Scientist: The target is an archaeal RNA-binding protein, or possibly one domain of it: MRGARKMRIARRMASQSPTIRIGKAGITQGLVDEVSKQLDKRRVVKLRVLKSFLAEKTVEDVAADLARKTGSTLVEVRGHTFVLYRRRRLARRSK

The starting binder is a nanobody, numbered sequentially along its chain: QVQLQESGGGLVQPGGSLRLSCAASGTTISNTVMGWYRQAPGKERELVASIYGLDGTRYAESVEGRFTISRDNVKNTLYLQMNSLKPEDTAMYYCRDYTTSSWGQGTQVTVSS

In silico complex, binder last:
Amino acid sequence: MRGARKMRIARRMASQSPTIRIGKAGITQGLVDEVSKQLDKRRVVKLRVLKSFLAEKTVEDVAADLARKTGSTLVEVRGHTFVLYRRRRLARRSK
Amino acid sequence: QVQLQESGGGLVQPGGSLRLSCAASGTTISNTVMGWYRQAPGKERELVASIYGLDGTRYAESVEGRFTISRDNVKNTLYLQMNSLKPEDTAMYYCRDYTTSSWGQGTQVTVSS
């Protein structure tokens, strides 16, 4: 049930948004920060892993690592691309 | 420490079915990326199926439609239901946790008349 809804969101994201590329530098802190910023803004992010990085890791390896580092959920894998989802977090620190 | 223990292999005739299990300890497998691999004698280990956070799945073309990966979050156990088994499915089957890059010890599946 919830998987079907999140798959629909992932589908819409794949058709409507730019793709963040993961290149030879891999998963840097800068990438984690940018992905987290996009997740806060849009709840979903689409990523593409360049072939040179996949010589040493699978798409599943890369996606699992980035999902853990951003506190997000892997919701779709297709070829060398994947989609992460994170529910929008409320900002409780505002005064 | 993460430990993965496969079971459920055995000898079956062509067309038969088996369900493999992978009991995980030292980690929680819900919402993680997990996979099943197999290695036939003299061949490289190959991905058979993977499962990810919302129970999305991927299958090798050679097994799609015959095998089903799933998990039970209460038992912390990953499964591979294998139907319509063929002699070419004969291999040692391994469970993998992608988050820690951990592997199980393997369970043998032999499909022979």

Colleague: All structures and outcomes here are computed predictions, with no experimental check.

Scientist: In the binder's CDR3, Y98 rests against the target's helical residues E60 and D61. Is Y98R bad news for binding?

Colleague: No, good news: predicted binding rises, and this mutant becomes the running best. R98 forms salt bridges with the target's D61 and D65 and touches A64, which probably outweighs having the target's positive K57 and R68 nearby. The pose also shifts: the binder's CDR1 reaches the target's M1, K6 and T73, while binder Y52 leaves L74, V75 and E76.

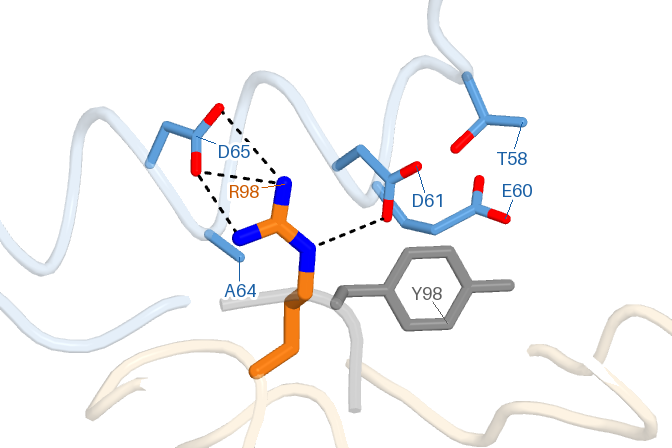
Y98R beside target E60, D61, A64 and D65, with the old side chain gray, the new one orange and the target's residues blue. Throughout, dashed lines are the polar contacts of just the one model drawn; only those that persist from model to model count as bonds in the text.

Scientist: Binder N31 now touches the target's M1 and T73, and the backbone of binder G53 hydrogen-bonds to the target's K6. Would N31Y/G53D tighten or loosen the grip?

Colleague: Loosen it greatly, by prediction. No reliable bound arrangement emerges. Both mutations add bulk at contact points, so crowding is plausible, but their effects can't be separated.

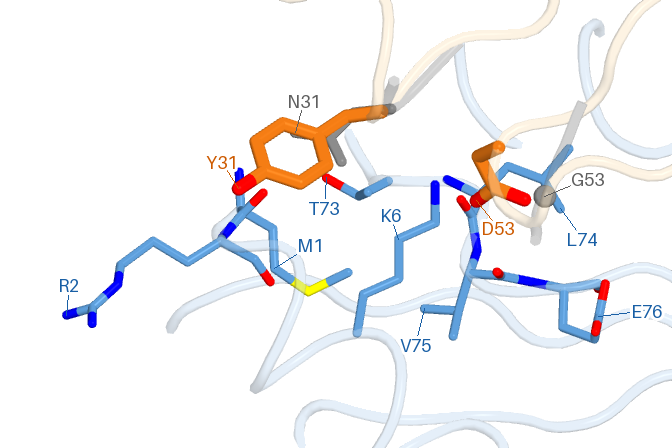
N31Y/G53D overlaid on the earlier pose, near target M1, K6 and T73.

Scientist: In CDR2, Y52 lies against the target's E60 and V77, and L54 against its K6, M7, A10 and E76. Will the target be bound less tightly after Y52F/L54R?

Colleague: Yes, far less tightly in the prediction. F52 keeps the same partners. R54 gains a salt bridge with target E76, but gives up K6 and A10 and sits near the target's positive R78. Binder R98 also loses target A64 and D65. Lost packing and charge repulsion may contribute, though neither mutation is isolated.

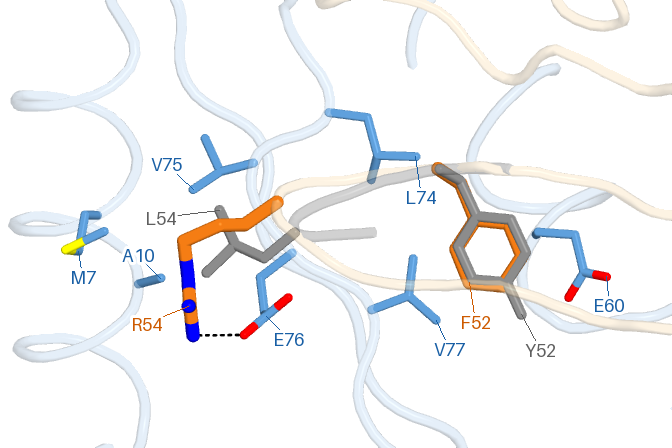
Y52F/L54R with target M7, A10, E60, E76 and V77.

Scientist: In CDR1, N31 meets the target's M1 and T73, and V33 its E60 and A64. If we introduced N31E/V33I, should we expect the binder to improve?

Colleague: No, expect a steep decline. The mutant has no trustworthy placement on the target. The new charge or the larger isoleucine might fit poorly, but there are no dependable contacts to tell us which.

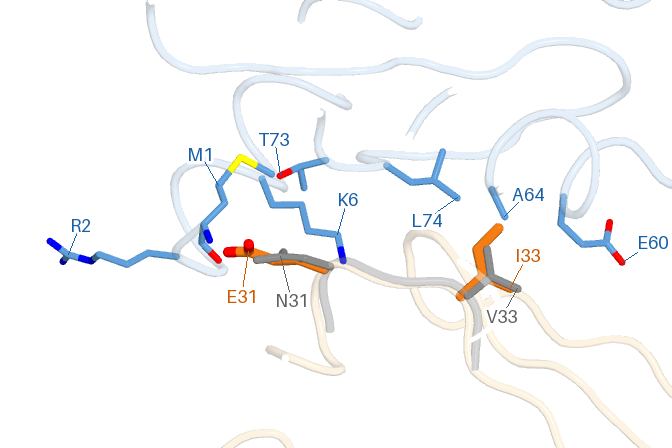
N31E/V33I overlaid on the earlier pose, near target M1, E60, A64 and T73.

Scientist: Binder Y52 touches the target's E60 and V77, while binder R98 pairs with D61 and D65. Does Y52F/R98F reduce binding?

Colleague: No, it increases predicted binding, and both mutations enter the running best. The pose shifts, and the binder's S30 and N31 lose their contacts. F52 lies along the target strand from L74 to V77, and F98 rests on target E60 and D61. Binder G53 gains a backbone-to-backbone hydrogen bond with target L74, which binder V33 now touches too. Better seating along the strand seems to outweigh the lost salt bridges, but the credit belongs to the pair.

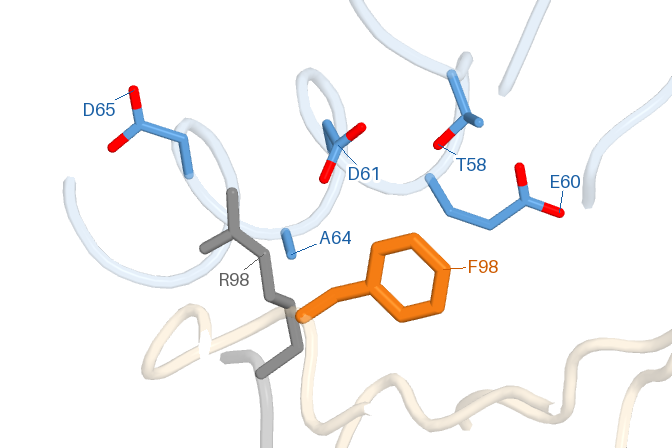
R98F with target E60, D61, A64 and D65.

Scientist: F52 covers that strand, and binder R58 forms a salt bridge with target E60 while touching V77. Is F52P/R58V bad news for binding?

Colleague: Yes, predicted binding suffers badly, with no convincing complex. Proline removes the aromatic ring and constrains the backbone, and valine cannot pair with a carboxylate. Either could be responsible.

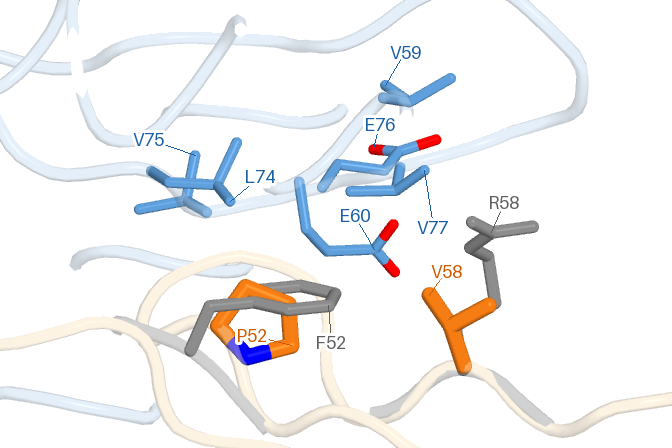
F52P/R58V overlaid on the earlier pose, near target E60 and L74 to V77.

Scientist: In CDR3, R96 forms a salt bridge with the target's D61, and F98 leans on E60 and D61. Would R96I/F98Y tighten or loosen the grip?

Colleague: The prediction is a much looser grip. I96 makes no lasting contact with the target, while Y98 keeps the phenylalanine's partners. The missing salt bridge is the visible suspect, although the added hydroxyl may also cost something.

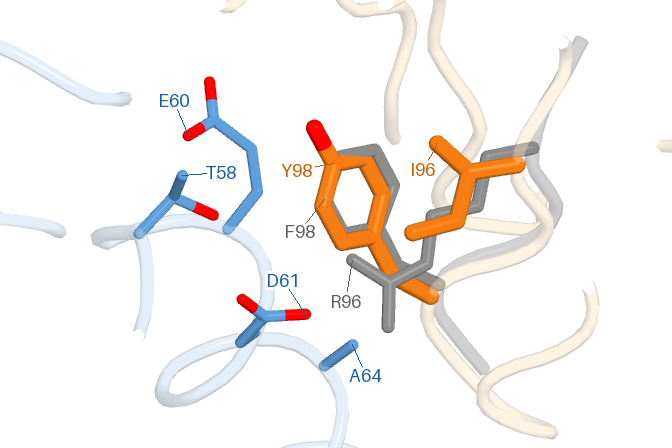
R96I/F98Y near target E60 and D61.

Scientist: Binder G53 bonds to the backbone of target L74, and binder F98 sits on E60 and D61. Will the target be bound less tightly after G53E/F98Y?

Colleague: Yes, predicted binding is far weaker. E53 touches target T73 and hydrogen-bonds to the L74 backbone, and Y98 keeps the same neighbors. However, binder V33 comes away from target E60 and A64. Making room for glutamate may disturb the fit against the helix, though this pair can't establish that.

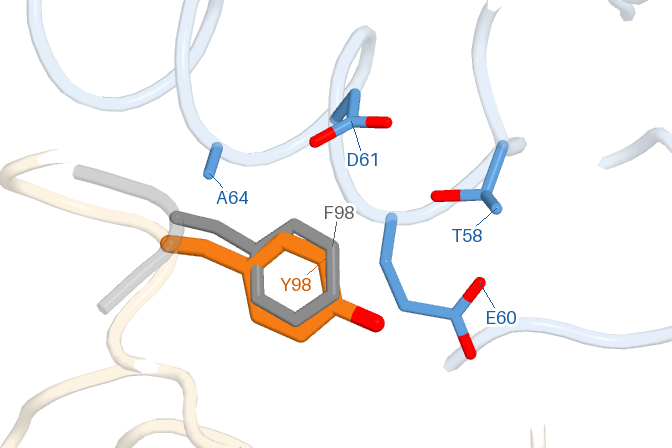
F98Y with target T58, E60, D61 and A64.

Scientist: Binder L54 nestles against the target's G3, K6 and V75. If we introduced L54D, should we expect an improvement?

Colleague: No, expect a decline. D54 finds a salt bridge with target R78, but in a shifted pose. Binder V33 trades the target's E60 and A64 for E76 and V77, and binder F52 loses L74. The new charge pair apparently doesn't repay the loss of the leucine's hydrophobic packing.

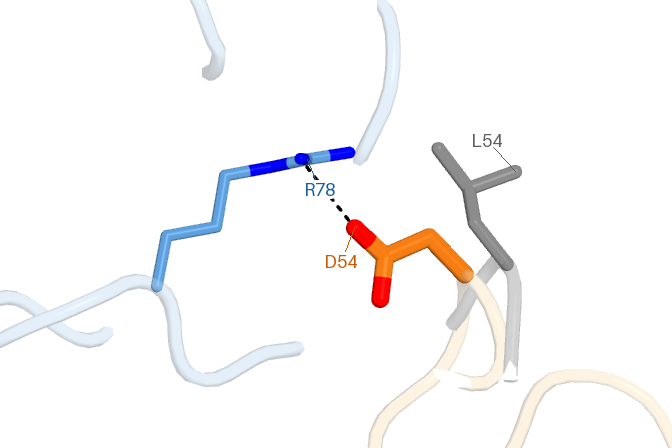
L54D with target R78, the old binder overlaid on the new pose.

Scientist: Binder V33 sits against the target's E60, A64 and L74. Does V33M reduce binding?

Colleague: Yes, predicted binding drops sharply, and no credible pose is found. Valine fits where the target's helix and strand meet, and that space is probably too small for methionine. It would fit with the earlier decline of the mutant carrying V33I.

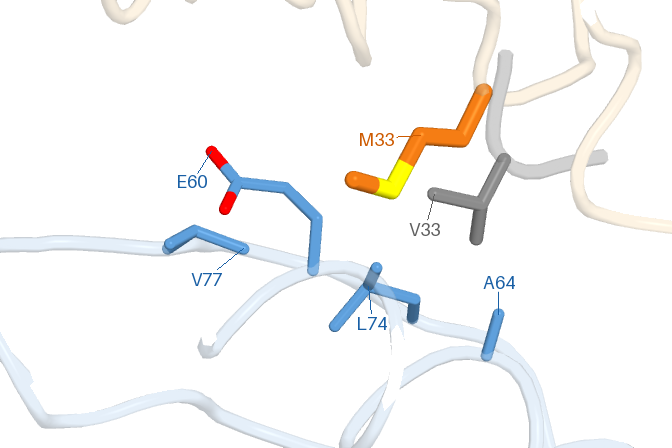
V33M near target E60, A64, L74 and V77.

Scientist: Binder R96 has its salt bridge to target D61. Is R96K bad news for binding?

Colleague: No, it's neutral news: predicted binding is about the same, and the running best keeps arginine. K96 preserves the bridge, which suggests that the positive charge matters more than the group carrying it.

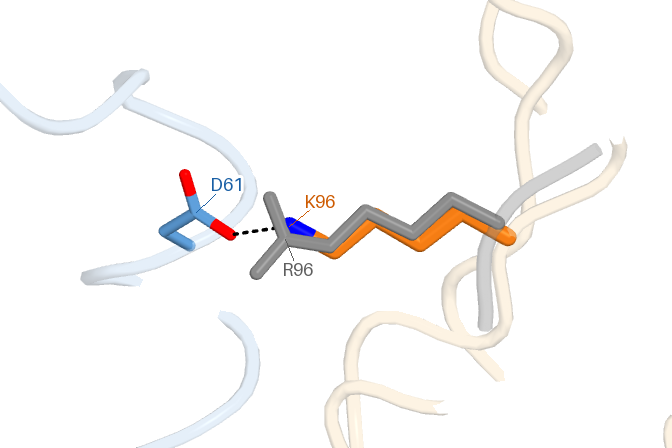
R96K with target D61.

Scientist: Binder F52 spans the target's L74 to V77, and binder F98 covers E60 and D61. Would F52L/F98I tighten or loosen the grip?

Colleague: Loosen it considerably, in the prediction, leaving no dependable pose. Both replacements are hydrophobic, so hydrophobicity alone seems insufficient. A broad, flat ring may matter at one or both positions.

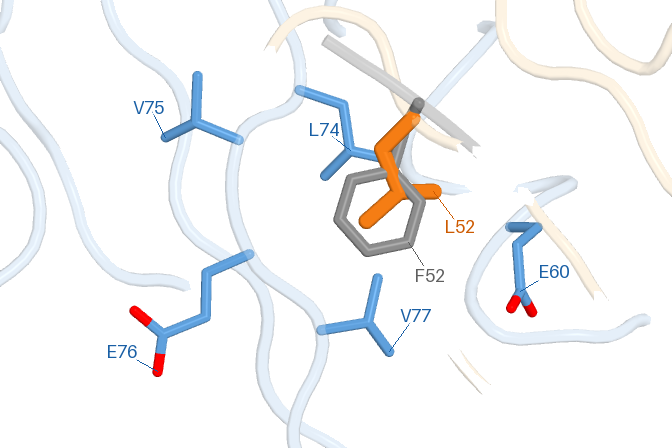
F52L overlaid on the earlier pose, near target E60 and L74 to V77.

Scientist: Binder S50 touches and hydrogen-bonds to the target's E60. Will the target be bound less tightly after S50K?

Colleague: Yes, much less tightly by prediction, and the binder can't be placed with confidence. Lysine complements glutamate in charge, but it is probably too long for a spot where serine already reaches E60, and binder R58 supplies a positive charge there anyway.

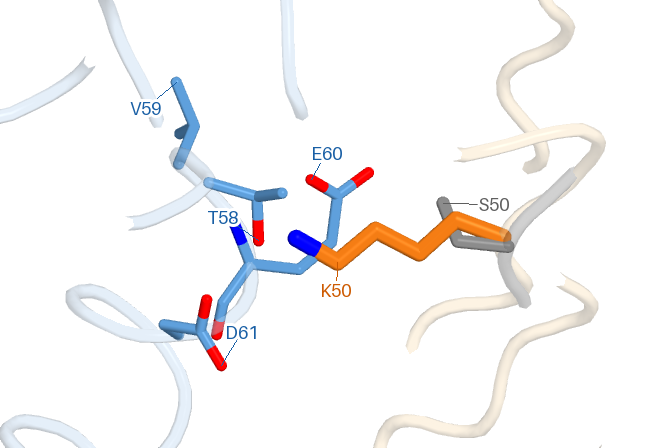
S50K overlaid on the earlier pose, near target T58, V59, E60 and D61.

Scientist: Back to binder L54, against the target's G3, K6 and V75. If we introduced L54W, should we expect an improvement?

Colleague: Yes, improvement is expected, and W54 joins the running best. It keeps target K6 and V75, leaves G3 and reaches Y85. Binder T99 also gains contact with target R68. The large indole probably covers more of the nonpolar surface offered by valine, tyrosine and the lysine's carbon chain.

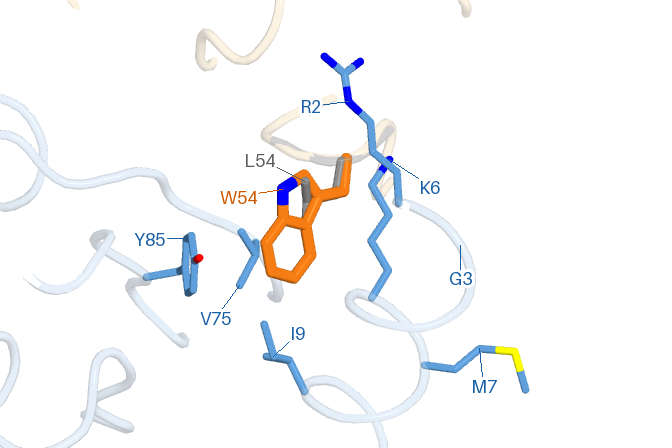
L54W with target G3, K6, V75 and Y85.

Scientist: Binder G53 still makes its backbone hydrogen bond with target L74. Does G53E on its own reduce binding?

Colleague: Yes, it reduces predicted binding greatly. The backbone bond survives, and E53 and W54 both touch target T73. Yet binder V33 loses target E60, and binder T99 loses R68. Glutamate thus does harm without F98Y, perhaps because accommodating it pulls the binder away from the helix.

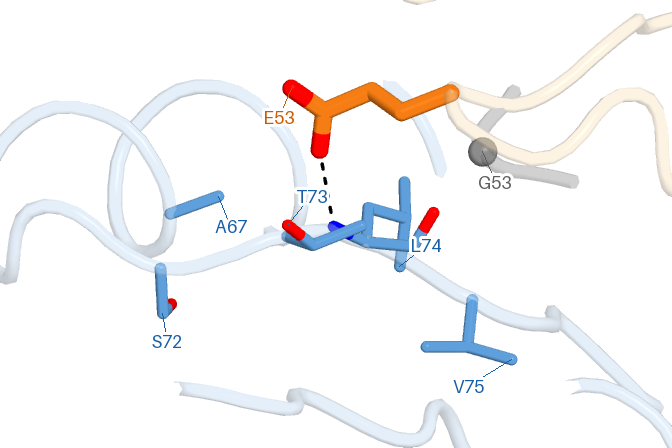
G53E with target T73, L74 and V75.

Scientist: Take an uncharged residue at that same glycine beside target L74. Is G53V bad news for binding?

Colleague: Yes, predicted binding suffers, though less severely. V53 touches the target's M7 and E76, and its backbone bonds to E76 in place of L74. Binder V33 loses target E60 and A64, and binder F52 loses E76. Since both charged and nonpolar replacements do worse, the likely problem is having a side chain here.

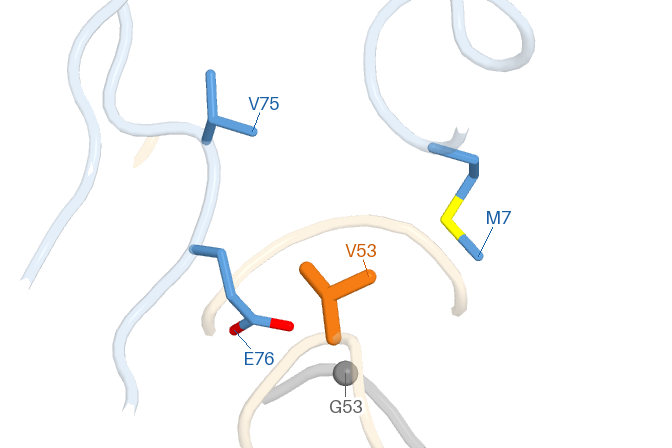
G53V with target M7, V75 and E76, the old binder overlaid on the new pose.

Scientist: Binder S50 hydrogen-bonds to target E60, and binder R58 pairs with E60 while touching V77. Would S50T/R58K tighten or loosen the grip?

Colleague: Loosen it, according to the prediction. K58 keeps the salt bridge but not V77, and T50 has no stable contact. Binder V33 loses target E60 and A64, and framework residue L47 loses target T58. Even conservative swaps seem to upset the fit around E60, though the blame can't be divided.

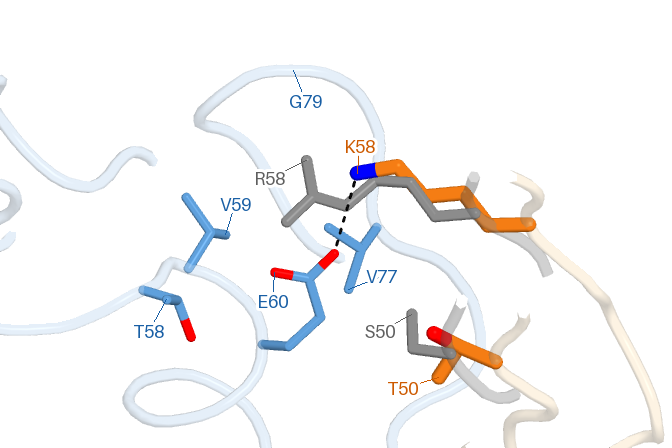
S50T/R58K with target T58, E60 and V77.

Scientist: Which design is best overall?

Colleague: The one with Y52F/L54W/Y98F relative to the start. It has a confidently modelled interface and is predicted to bind far better than the starting nanobody. Its sequence is: QVQLQESGGGLVQPGGSLRLSCAASGTTISNTVMGWYRQAPGKERELVASIFGWDGTRYAESVEGRFTISRDNVKNTLYLQMNSLKPEDTAMYYCRDFTTSSWGQGTQVTVSS

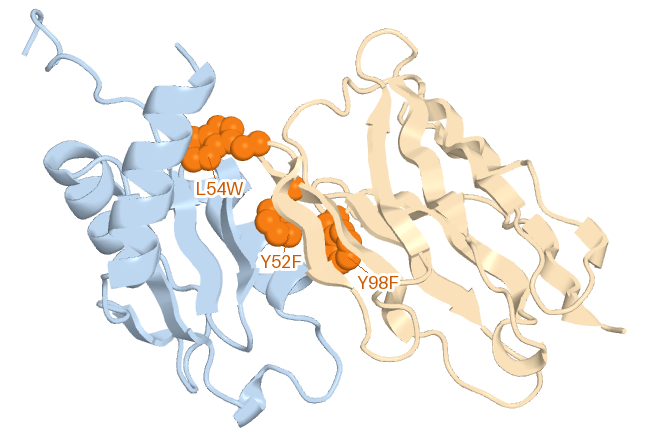
The whole final complex, with the target pale blue, the binder pale orange and the side chains that differ from the start as orange spheres.

Scientist: So what does this target want from a binder?

Colleague: The predictions favor gripping its acidic helix and the neighboring strand together. On the helix, target E60 takes a hydrogen bond from a small S50 and a salt bridge from R58, while D61 takes a positive residue at binder position 96, either arginine or lysine. The binder's F98 covers both acids, with L47 and T99 touching target T58 and R68 on either side. A compact V33 fits between helix and strand.

Along the target strand, they favor the binder's F52 across L74 to V77, glycine at 53 for a close backbone bond to L74, and a large aromatic W54 against K6, V75 and Y85. Support for the two phenylalanines comes only from paired mutations.

They disfavor extra bulk at binder positions 33, 50 and 53, charge at 54 and replacing both phenylalanines with aliphatic residues. A new salt bridge is no guarantee of a gain, especially when it costs existing packing.